# Designing a minibinder for a SET domain-containing protein

The target is a SET domain-containing protein from the Terrabacteria group.

Target sequence: MVAMDTIVIKTENKFRSLITKQAYSKGEIICEIPTEKLFDKANRYTVQIAQDKHTEVGKLSALNHSCDPNVILDTERLIMVARRDIDKGEELSFFYPSTEWEMDAPFICLCGSSNCIHVVAGARFLPLSTLENHYLNRHIREMMIQLLNNTELHLSKLLENAEK

Starting binder: QLDKYFDKFRSSIKKFSKNSSRREILFEFNENYAYFMHKILKESYIEEVEESDDGKKKKKLNPDKVKEIKEEFEKAKFELLEELAEELR

Folding the sequences together gives this model.
Amino acid sequence: MVAMDTIVIKTENKFRSLITKQAYSKGEIICEIPTEKLFDKANRYTVQIAQDKHTEVGKLSALNHSCDPNVILDTERLIMVARRDIDKGEELSFFYPSTEWEMDAPFICLCGSSNCIHVVAGARFLPLSTLENHYLNRHIREMMIQLLNNTELHLSKLLENAEK
Amino acid sequence: QLDKYFDKFRSSIKKFSKNSSRREILFEFNENYAYFMHKILKESYIEEVEESDDGKKKKKLNPDKVKEIKEEFEKAKFELLEELAEELR
């Protein structure tokens, strides 16, 4: 059984973070993603797990964004996995566009990393060339494909009408 | 300001011709759409929120402004697809 008691919410001033009490090796399952309540839209306590499905995730709602994250949220298996070796006491973070198509509370990241995506508003607002360097869940990949297909369909209709 | 990024987006389709592959055109069109929207969103924020305790910083974006910019770029996208269809005919 994968337990949630090795991860704790740290609150300083008004900001929350998720801290691990335990070390993890790359690829290790840290915990399951809770699926307590389902919503059709994002809010500050949810993670998107499918195209039209968002779930409240308990403690995992304290996960902050990172442009160089140490965990992956796998929404098909509903698990959180170590993306690299993680030390005891480290803050856990994931790449928000890996699950979020269009976010409720967008922001600009100022982390200063050379790989910083800057705009954190969901995968919809990023070029595919930026996204391809990151882990992306299936629903994000499918929604990107839908976006491309909709553009192709529209252009095809315009070209078809012009033949007349 | 929005006009600047729209003009750059409009200019990006000028390189396409009947000799360009359809897949290449659509990929680059969507890449440029996202790129220029990203540039204007990066400059559009309403307040600064610093998370100094962990050394990470971020600035909030107004969700209504994000929606407005998205709608403007979607409108521009349809207009440019019409222009592109004329060029490829």
């Amino acid at each position: 059984m994968v337990a949630m008691d090795t991860i704790v919410i740290k609150t300083e001033n008004k900001f929350r973070s998720l801290i691990t009490k335990q070390a993890y090796s790359k690829g290790e399952i840290i915990c399951e993603i809770p699926t307590e309540k389902l919503f059709d839209k994002a809010n500050r306590y949810t993670v998107q797990i499918a195209q039209d499905k968002h779930t409240e995730v308990g403690k995992l709602s304290a996960l902050n964004h990172s442009c160089d994250p140490n965990v992956i949220l796998d929404t098909e298996r509903l698990i959180m996995v170590a993306r690299r070796d993680i030390d005891k006491g480290e803050e856990l973070s994931f790449f928000y566009p890996s699950t979020e198509w269009e976010m409720d509370a967008p922001f600009i990241c100022l982390c200063g990393s050379s790989n910083c995506i800057h705009v954190v508003a969901g995968a919809r607002f990023l070029p595919l060339s930026t996204l391809e360097n990151h882990y992306l869940n299936r629903h994000i990949r499918e929604m990107m494909i839908q976006l491309l297909n909709n553009t192709e369909l529209h252009l095809s209709k315009l070209l078809e009408n012009a033949e007349k | 300001q929005l006009d600047k990024y729209f003009d750059k987006f409009r200019s990006s389709i000028k390189k396409f011709s009947k000799n360009s592959s359809r897949r290449e055109i659509l990929f680059e069109f969507n890449e440029n759409y996202a790129y220029f929207m990203h540039k204007i969103l990066k400059e559009s924020y309403i307040e600064e929120v610093e998370e100094s305790d962990d050394g990470k910083k971020k600035k909030k974006l107004n969700p209504d402004k994000v929606k407005e910019i998205k709608e403007e770029f979607e409108k521009a996208k349809f207009e440019l697809l019409e222009e592109l269809a004329e060029e490829l005919r």

Every structure and outcome here reflects a computed view of the interface, not a laboratory measurement.

## Step 1: E31L/D53F/K59F

How does E31L/D53F/K59F change affinity for the target?

Prediction: It probably lowers it sharply.

In the starting binder, Glu31 on helix 2 hydrogen-bonds to the target's Ser129 and the backbone of Leu128 and Ser129. Loop residue Asp53 sits near the target's like-charged Glu12, and Lys59 on strand 2 pairs with the backbone of target Ile108. The variant yields no reliable complex. Leucine cannot make glutamate's hydrogen bonds, a plausible cause, though the swaps are not separated. The starting design remains the incumbent, the best so far.

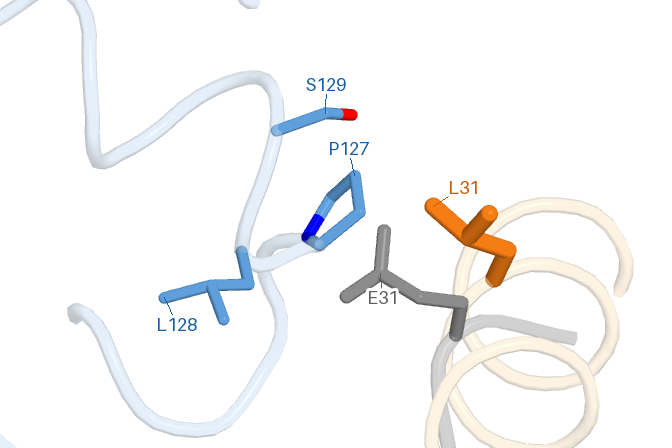
E31L beside target Pro127, Leu128 and Ser129, with the old side chain gray, the new one orange and target residues blue. Only one of the repeated predictions is pictured each time, with dashes for its possible hydrogen bonds; some don't hold up in repeat predictions, and the text doesn't count them.

## Step 2: Y33R/K59M/L81D

What's the likely effect of Y33R/K59M/L81D?

Prediction: Likely a large loss in binding.

The binder's Tyr33 only grazes target Arg124, Lys59 lies against target Leu110, and Leu81 on helix 3 rests on target Thr151 and His154. After the swaps, no dependable pose emerges. Arg33 could repel Arg124, and Asp81 could bury a charge where a hydrocarbon fitted, but neither explanation is tested alone.

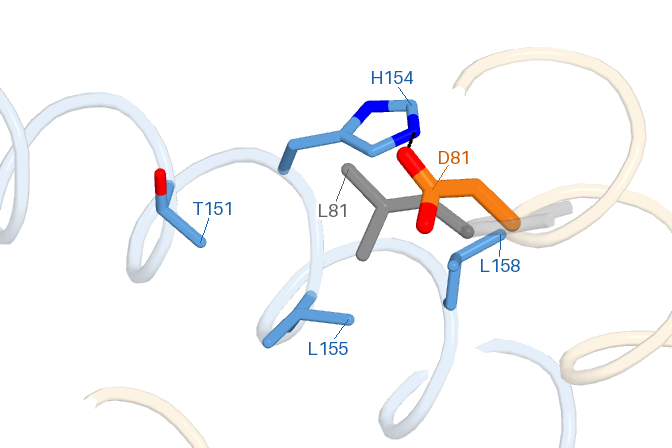
L81D with target Thr151, His154, Leu155 and Leu158.

## Step 3: E31D/E82D/L88F

Does E31D/E82D/L88F weaken the interaction between binder and target?

Prediction: Yes, the modelled interaction weakens.

The shorter Asp31 keeps its bond to the target's Leu128 backbone but lets go of Ser129. On helix 3, Asp82 still meets target Leu158, and Phe88 leans on Leu159, which leucine only brushed. Meanwhile the binder's Phe29 and Asn30 lose contact with target Thr151. These losses may outweigh the added packing, though no single swap can be blamed.

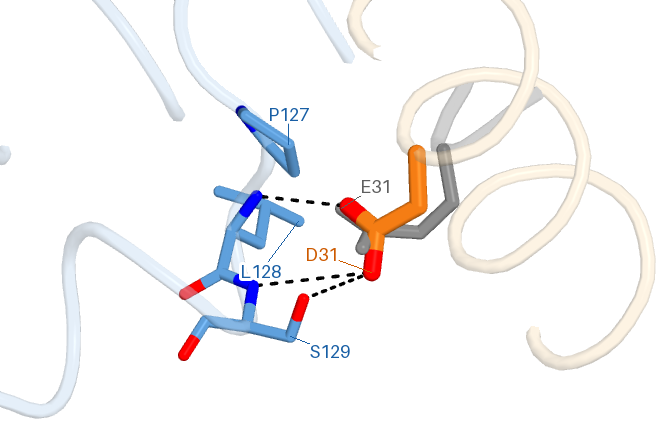
E31D with target Pro127, Leu128 and Ser129.

## Step 4: F78R

Claim: the F78R variant is a better binder than the incumbent. Agree or disagree?

Prediction: Disagree; it is expected to be about equal.

Arginine lies against the target's His154 as phenylalanine did, while the binder's Lys77 loses its packing against target Thr151. This helix 3 position apparently needs no aromatic ring, perhaps because arginine's long stem and flat tip offer a similar surface. The swap is not kept.

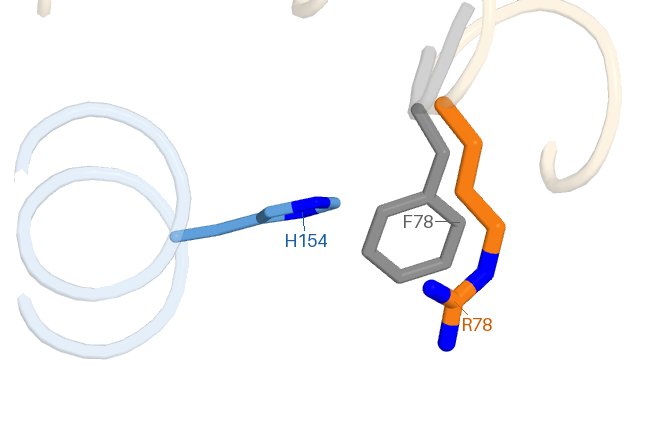
F78R next to target His154.

## Step 5: L84I

A colleague thinks the L84I variant binds more poorly than the incumbent. Is that true?

Prediction: Yes, the computed result sides with your colleague.

Both leucine and isoleucine merely skim the target's Leu155, so the local contact explains little. Elsewhere, binder Leu88 gains contact with target Leu159, but Asn30 and Lys77 no longer press against target Thr151. Isoleucine branches close to the backbone and may subtly alter how helix 3 sits.

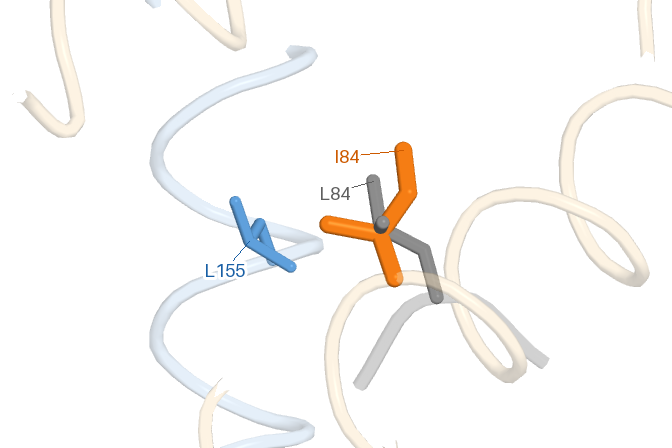
L84I next to target Leu155.

## Step 6: A85M

Will the target be bound less tightly after A85M?

Prediction: Yes, it is predicted to be bound far less tightly.

Ala85 on the binder's helix 3 fits against the target's Leu159. With methionine there, the complex cannot be placed with confidence. The likely reason is space: where helices approach closely enough for a methyl group to touch, a long side chain can wedge them apart.

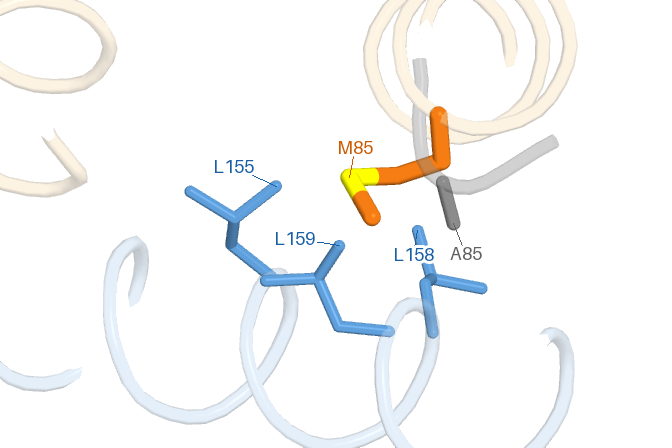
A85M with target Leu155, Leu158 and Leu159.

## Step 7: E31R

How does E31R change affinity for the target?

Prediction: It probably lowers it greatly.

This swap alone leaves no trustworthy pose. The binder's Glu31 bonds to the backbone at target Leu128 and Ser129, the start of a helix, where exposed NH groups typically welcome a negative charge. Arginine is positive and donates hydrogen bonds, so it presumably cannot fill that role. The same need could explain step 1.

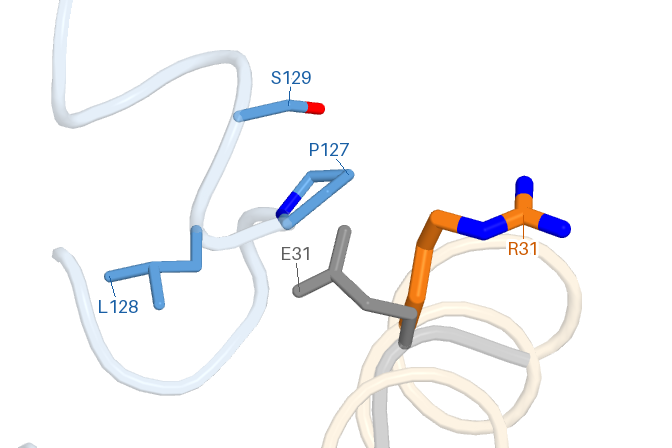
E31R with target Pro127, Leu128 and Ser129.

## Step 8: L88Y

What's the likely effect of L88Y?

Prediction: Likely a loss in binding.

Tyr88 makes fuller contact with the target's Leu159 than leucine does, and binder Arg22 and Lys59 add packing against target Leu155 and Ile108. Yet Phe29 and Asn30 disengage from target Thr151, hydrogen bond included. The same losses accompany Phe88 in step 3, suggesting that a ring near the end of helix 3 levers the binder away from Thr151.

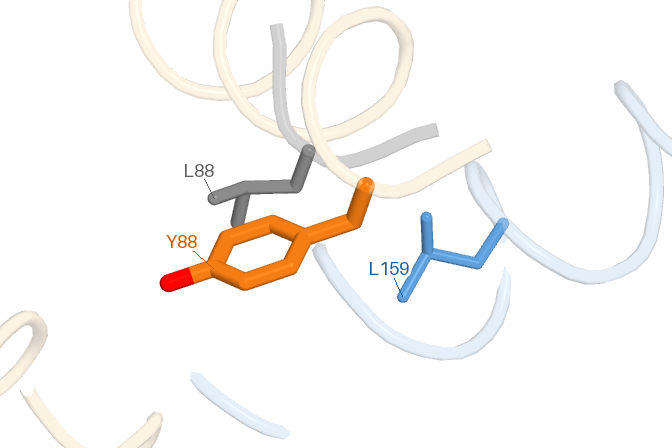
L88Y next to target Leu159.

## Step 9: H38S

Does H38S weaken the interaction between binder and target?

Prediction: No, the modelled interaction tightens.

His38 on the binder's helix 2 touches target Val119 and hydrogen-bonds to the Ile117 backbone. Serine bonds to the backbone of Phe125 instead, and binder Lys42 gains contact with target Ile108. A small polar side chain may let the helix settle more comfortably against these target loops. The H38S variant becomes the incumbent.

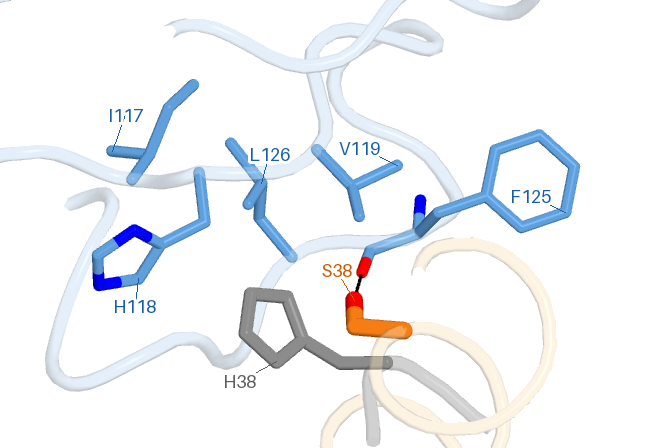
H38S with target Ile117, His118, Val119, Phe125 and Leu126.

## Step 10: E31D/K58N/R89L

Claim: the E31D/K58N/R89L variant outperforms the incumbent. Agree or disagree?

Prediction: Disagree; predicted binding is about the same.

This time Asp31 preserves glutamate's hydrogen bonds to target Leu128 and Ser129, so the shorter acid can reach. Asn58 on strand 2 still touches target Phe107, and the terminal Leu89 adds Leu159 to its contact with target Ala162. The interface changes little, and the swaps are not carried forward.

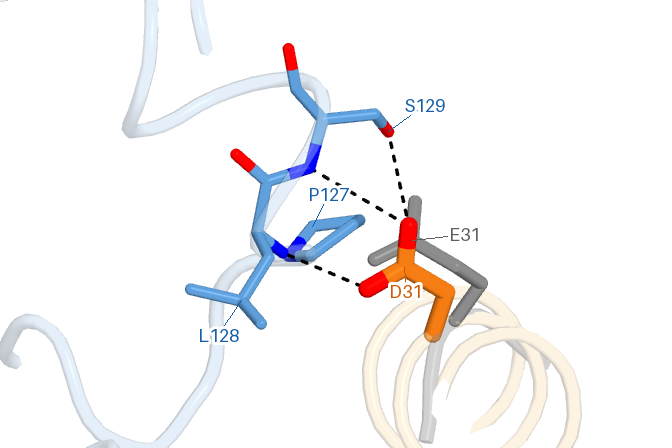
E31D alongside target Pro127, Leu128 and Ser129.

## Step 11: L26V

Is a colleague right that the L26V variant binds more poorly than the incumbent?

Prediction: No, it is expected to bind more strongly.

Valine on helix 2 retains leucine's contacts with target Thr151 and Glu152 and adds Leu148. Nearby, binder Arg22 meets target Glu152, while Arg23 touches Leu148 and hydrogen-bonds to Asn149. Some contacts lapse, including binder Tyr45 with target Ile108. The shorter side chain plausibly lets helix 2 nestle closer to the target helix. L26V joins H38S in the incumbent.

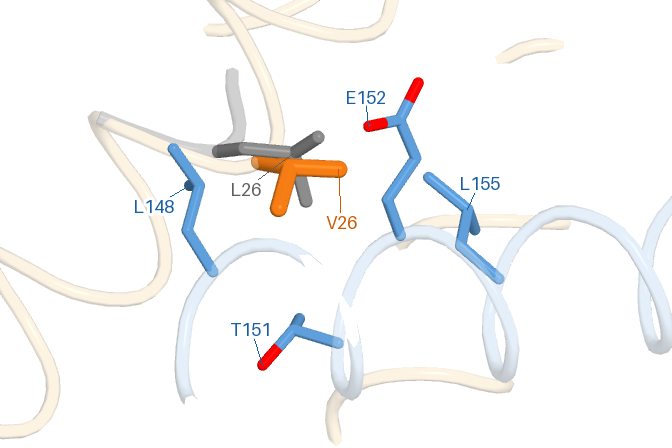
L26V with target Leu148, Thr151, Glu152 and Leu155.

## Step 12: N30D/K70L/L81V

Will the target be bound less tightly after N30D/K70L/L81V?

Prediction: Yes, the modelled hold is looser.

Asp30 keeps the hydrogen bond to target Thr151 but loses the one to the Leu147 backbone, probably because it lacks asparagine's donor group. Leu70 on helix 3 gives up lysine's salt bridge to target Glu102, and Val81 trades target Thr151 for Leu155. The pose shifts, and binder Lys57 loses its backbone pairing with target Leu110. Any of the swaps could contribute.

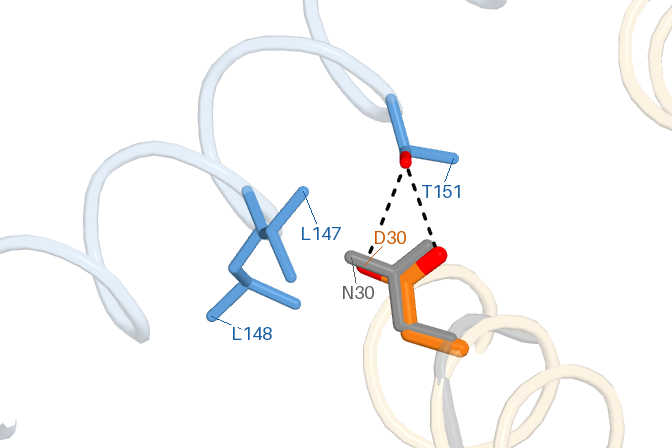
N30D with target Leu147, Leu148 and Thr151.

## Step 13: K42Y

How does K42Y change affinity for the target?

Prediction: It probably leaves it about unchanged.

Lys42 on helix 2 touches target His118, and tyrosine's broad ring also reaches Ile108 and Val119. Farther away, binder Ala85 gains target Leu158 while Leu88 loses Leu159. The ring seems to fit, but the extra contact brings no clear benefit, and the incumbent stands.

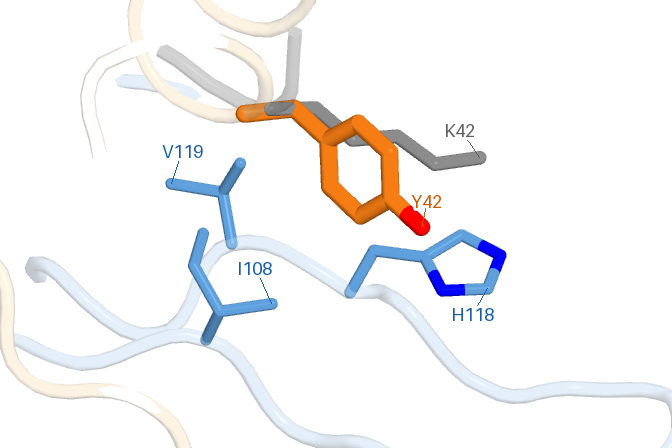
K42Y with target Ile108, His118 and Val119.

## Step 14: R22N/K60Y/L84M

What's the likely effect of R22N/K60Y/L84M?

Prediction: Likely a steep drop in binding.

Asn22 keeps arginine's hydrogen bond to target Ser156 but no longer reaches Glu152. Tyr60 on strand 2 settles against target Phe107, and Met84 touches Leu155 as leucine did. Binder Asn30 loses its bond to the target's Leu147 backbone. Removing a positive charge beside Glu152 may hurt, but these modest changes do not fully explain so large a fall.

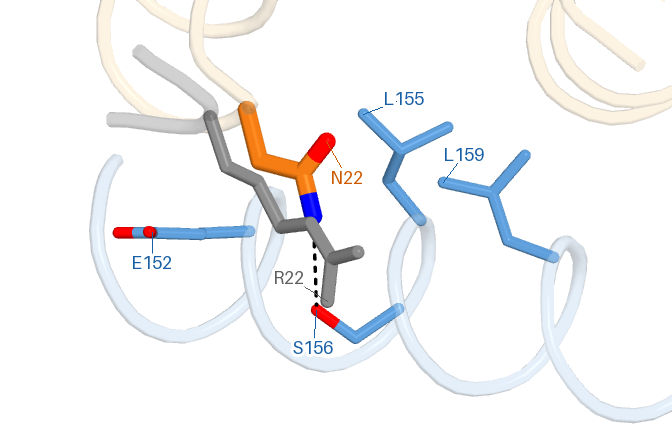
R22N with target Glu152, Leu155, Ser156 and Leu159.

## Step 15: I25L/E31D/K42Y

Does I25L/E31D/K42Y weaken the interaction between binder and target?

Prediction: No, the computed interaction grows stronger.

Binder position 25 has no lasting target contact with either side chain. Asp31 maintains the hydrogen bonds to target Leu128 and Ser129, Tyr42 adds Ile108 to its His118 contact, and Asn30 regains target Leu148. K42Y alone was neutral, and E31D has appeared only in mixtures, so the gain belongs to the combination, possibly through better seating of helix 2. All three swaps enter the incumbent.

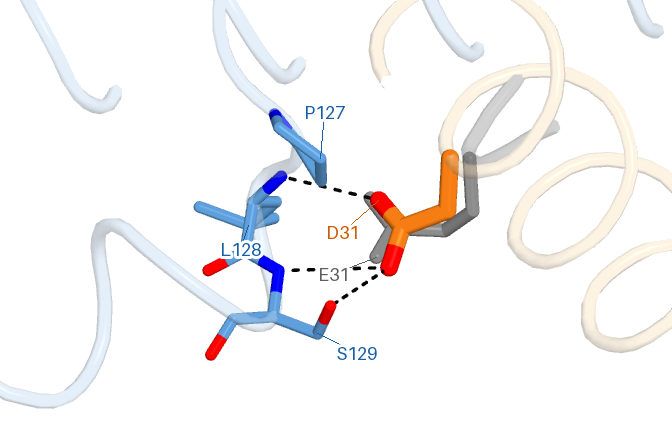
E31D near target Pro127, Leu128 and Ser129.

## Step 16: K56I

Claim: the K56I variant binds better than the incumbent. Agree or disagree?

Prediction: Disagree; the two are expected to bind comparably.

In the binder loop before strand 2, Lys56 touches target Cys111, whereas isoleucine touches Leu110. Binder Phe27 also picks up target Ser129. Trading one peripheral contact for another seems to matter little, and the swap is not kept.

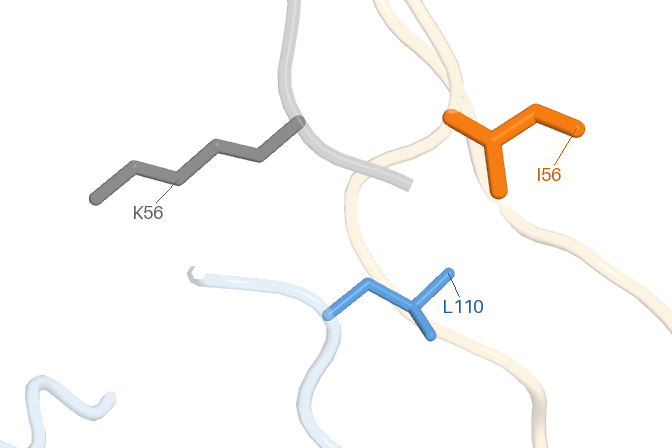
K56I next to target Leu110, with the old binder overlaid on the new pose.

## The resulting design

The best design overall comes from step 15 and carries I25L/L26V/E31D/H38S/K42Y. It is predicted to bind far better than the starting design, with a confidently modelled interface.

Final binder: QLDKYFDKFRSSIKKFSKNSSRRELVFEFNDNYAYFMSKILYESYIEEVEESDDGKKKKKLNPDKVKEIKEEFEKAKFELLEELAEELR

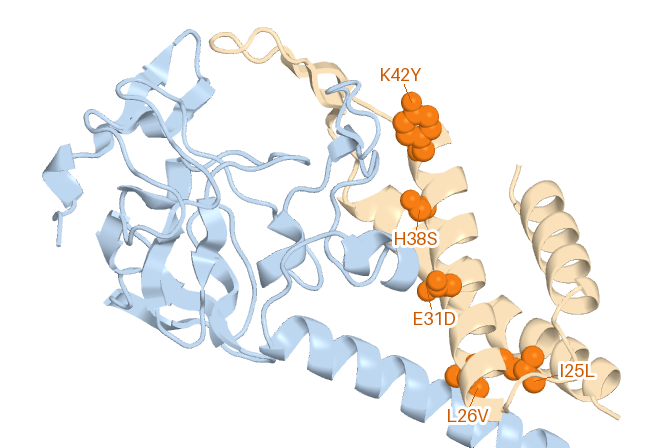
The whole final complex, with the target pale blue, the binder pale orange and side chains that differ from the start as orange spheres.

## What this target wants from a binder

Along the target helix from Leu147 to Leu159, the predictions favor a close fit: compact valine at binder position 26, alanine at 85, and leucines at 81, 84 and 88. Designs that keep Asn30 bonded to target Thr151 and the Leu147 backbone tend to fare better. Arg22 and Arg23 complement target Glu152.

At target Leu128 and Ser129, the predictions favor an acid at binder position 31, with either aspartate or glutamate able to bond. Near target Val119 and Phe125, they prefer small serine to histidine at 38, although its hydrogen bond does not persist in the final model. Binder Met37, Leu41 and Val66 cover Phe125.

The best model also retains backbone pairing of binder residues 57, 59 and 61 with target Leu110, Ile108 and Pro106, plus salt bridges from Lys70 to target Glu102 and Glu74 to target Arg124. Binder positions 42, 56 and 78 appear more tolerant.

The predictions argue against arginine at 31, methionine at 85, isoleucine at 84 and aromatic rings at 88, and against any added contact that costs the binder its hold on target Thr151 through Asn30.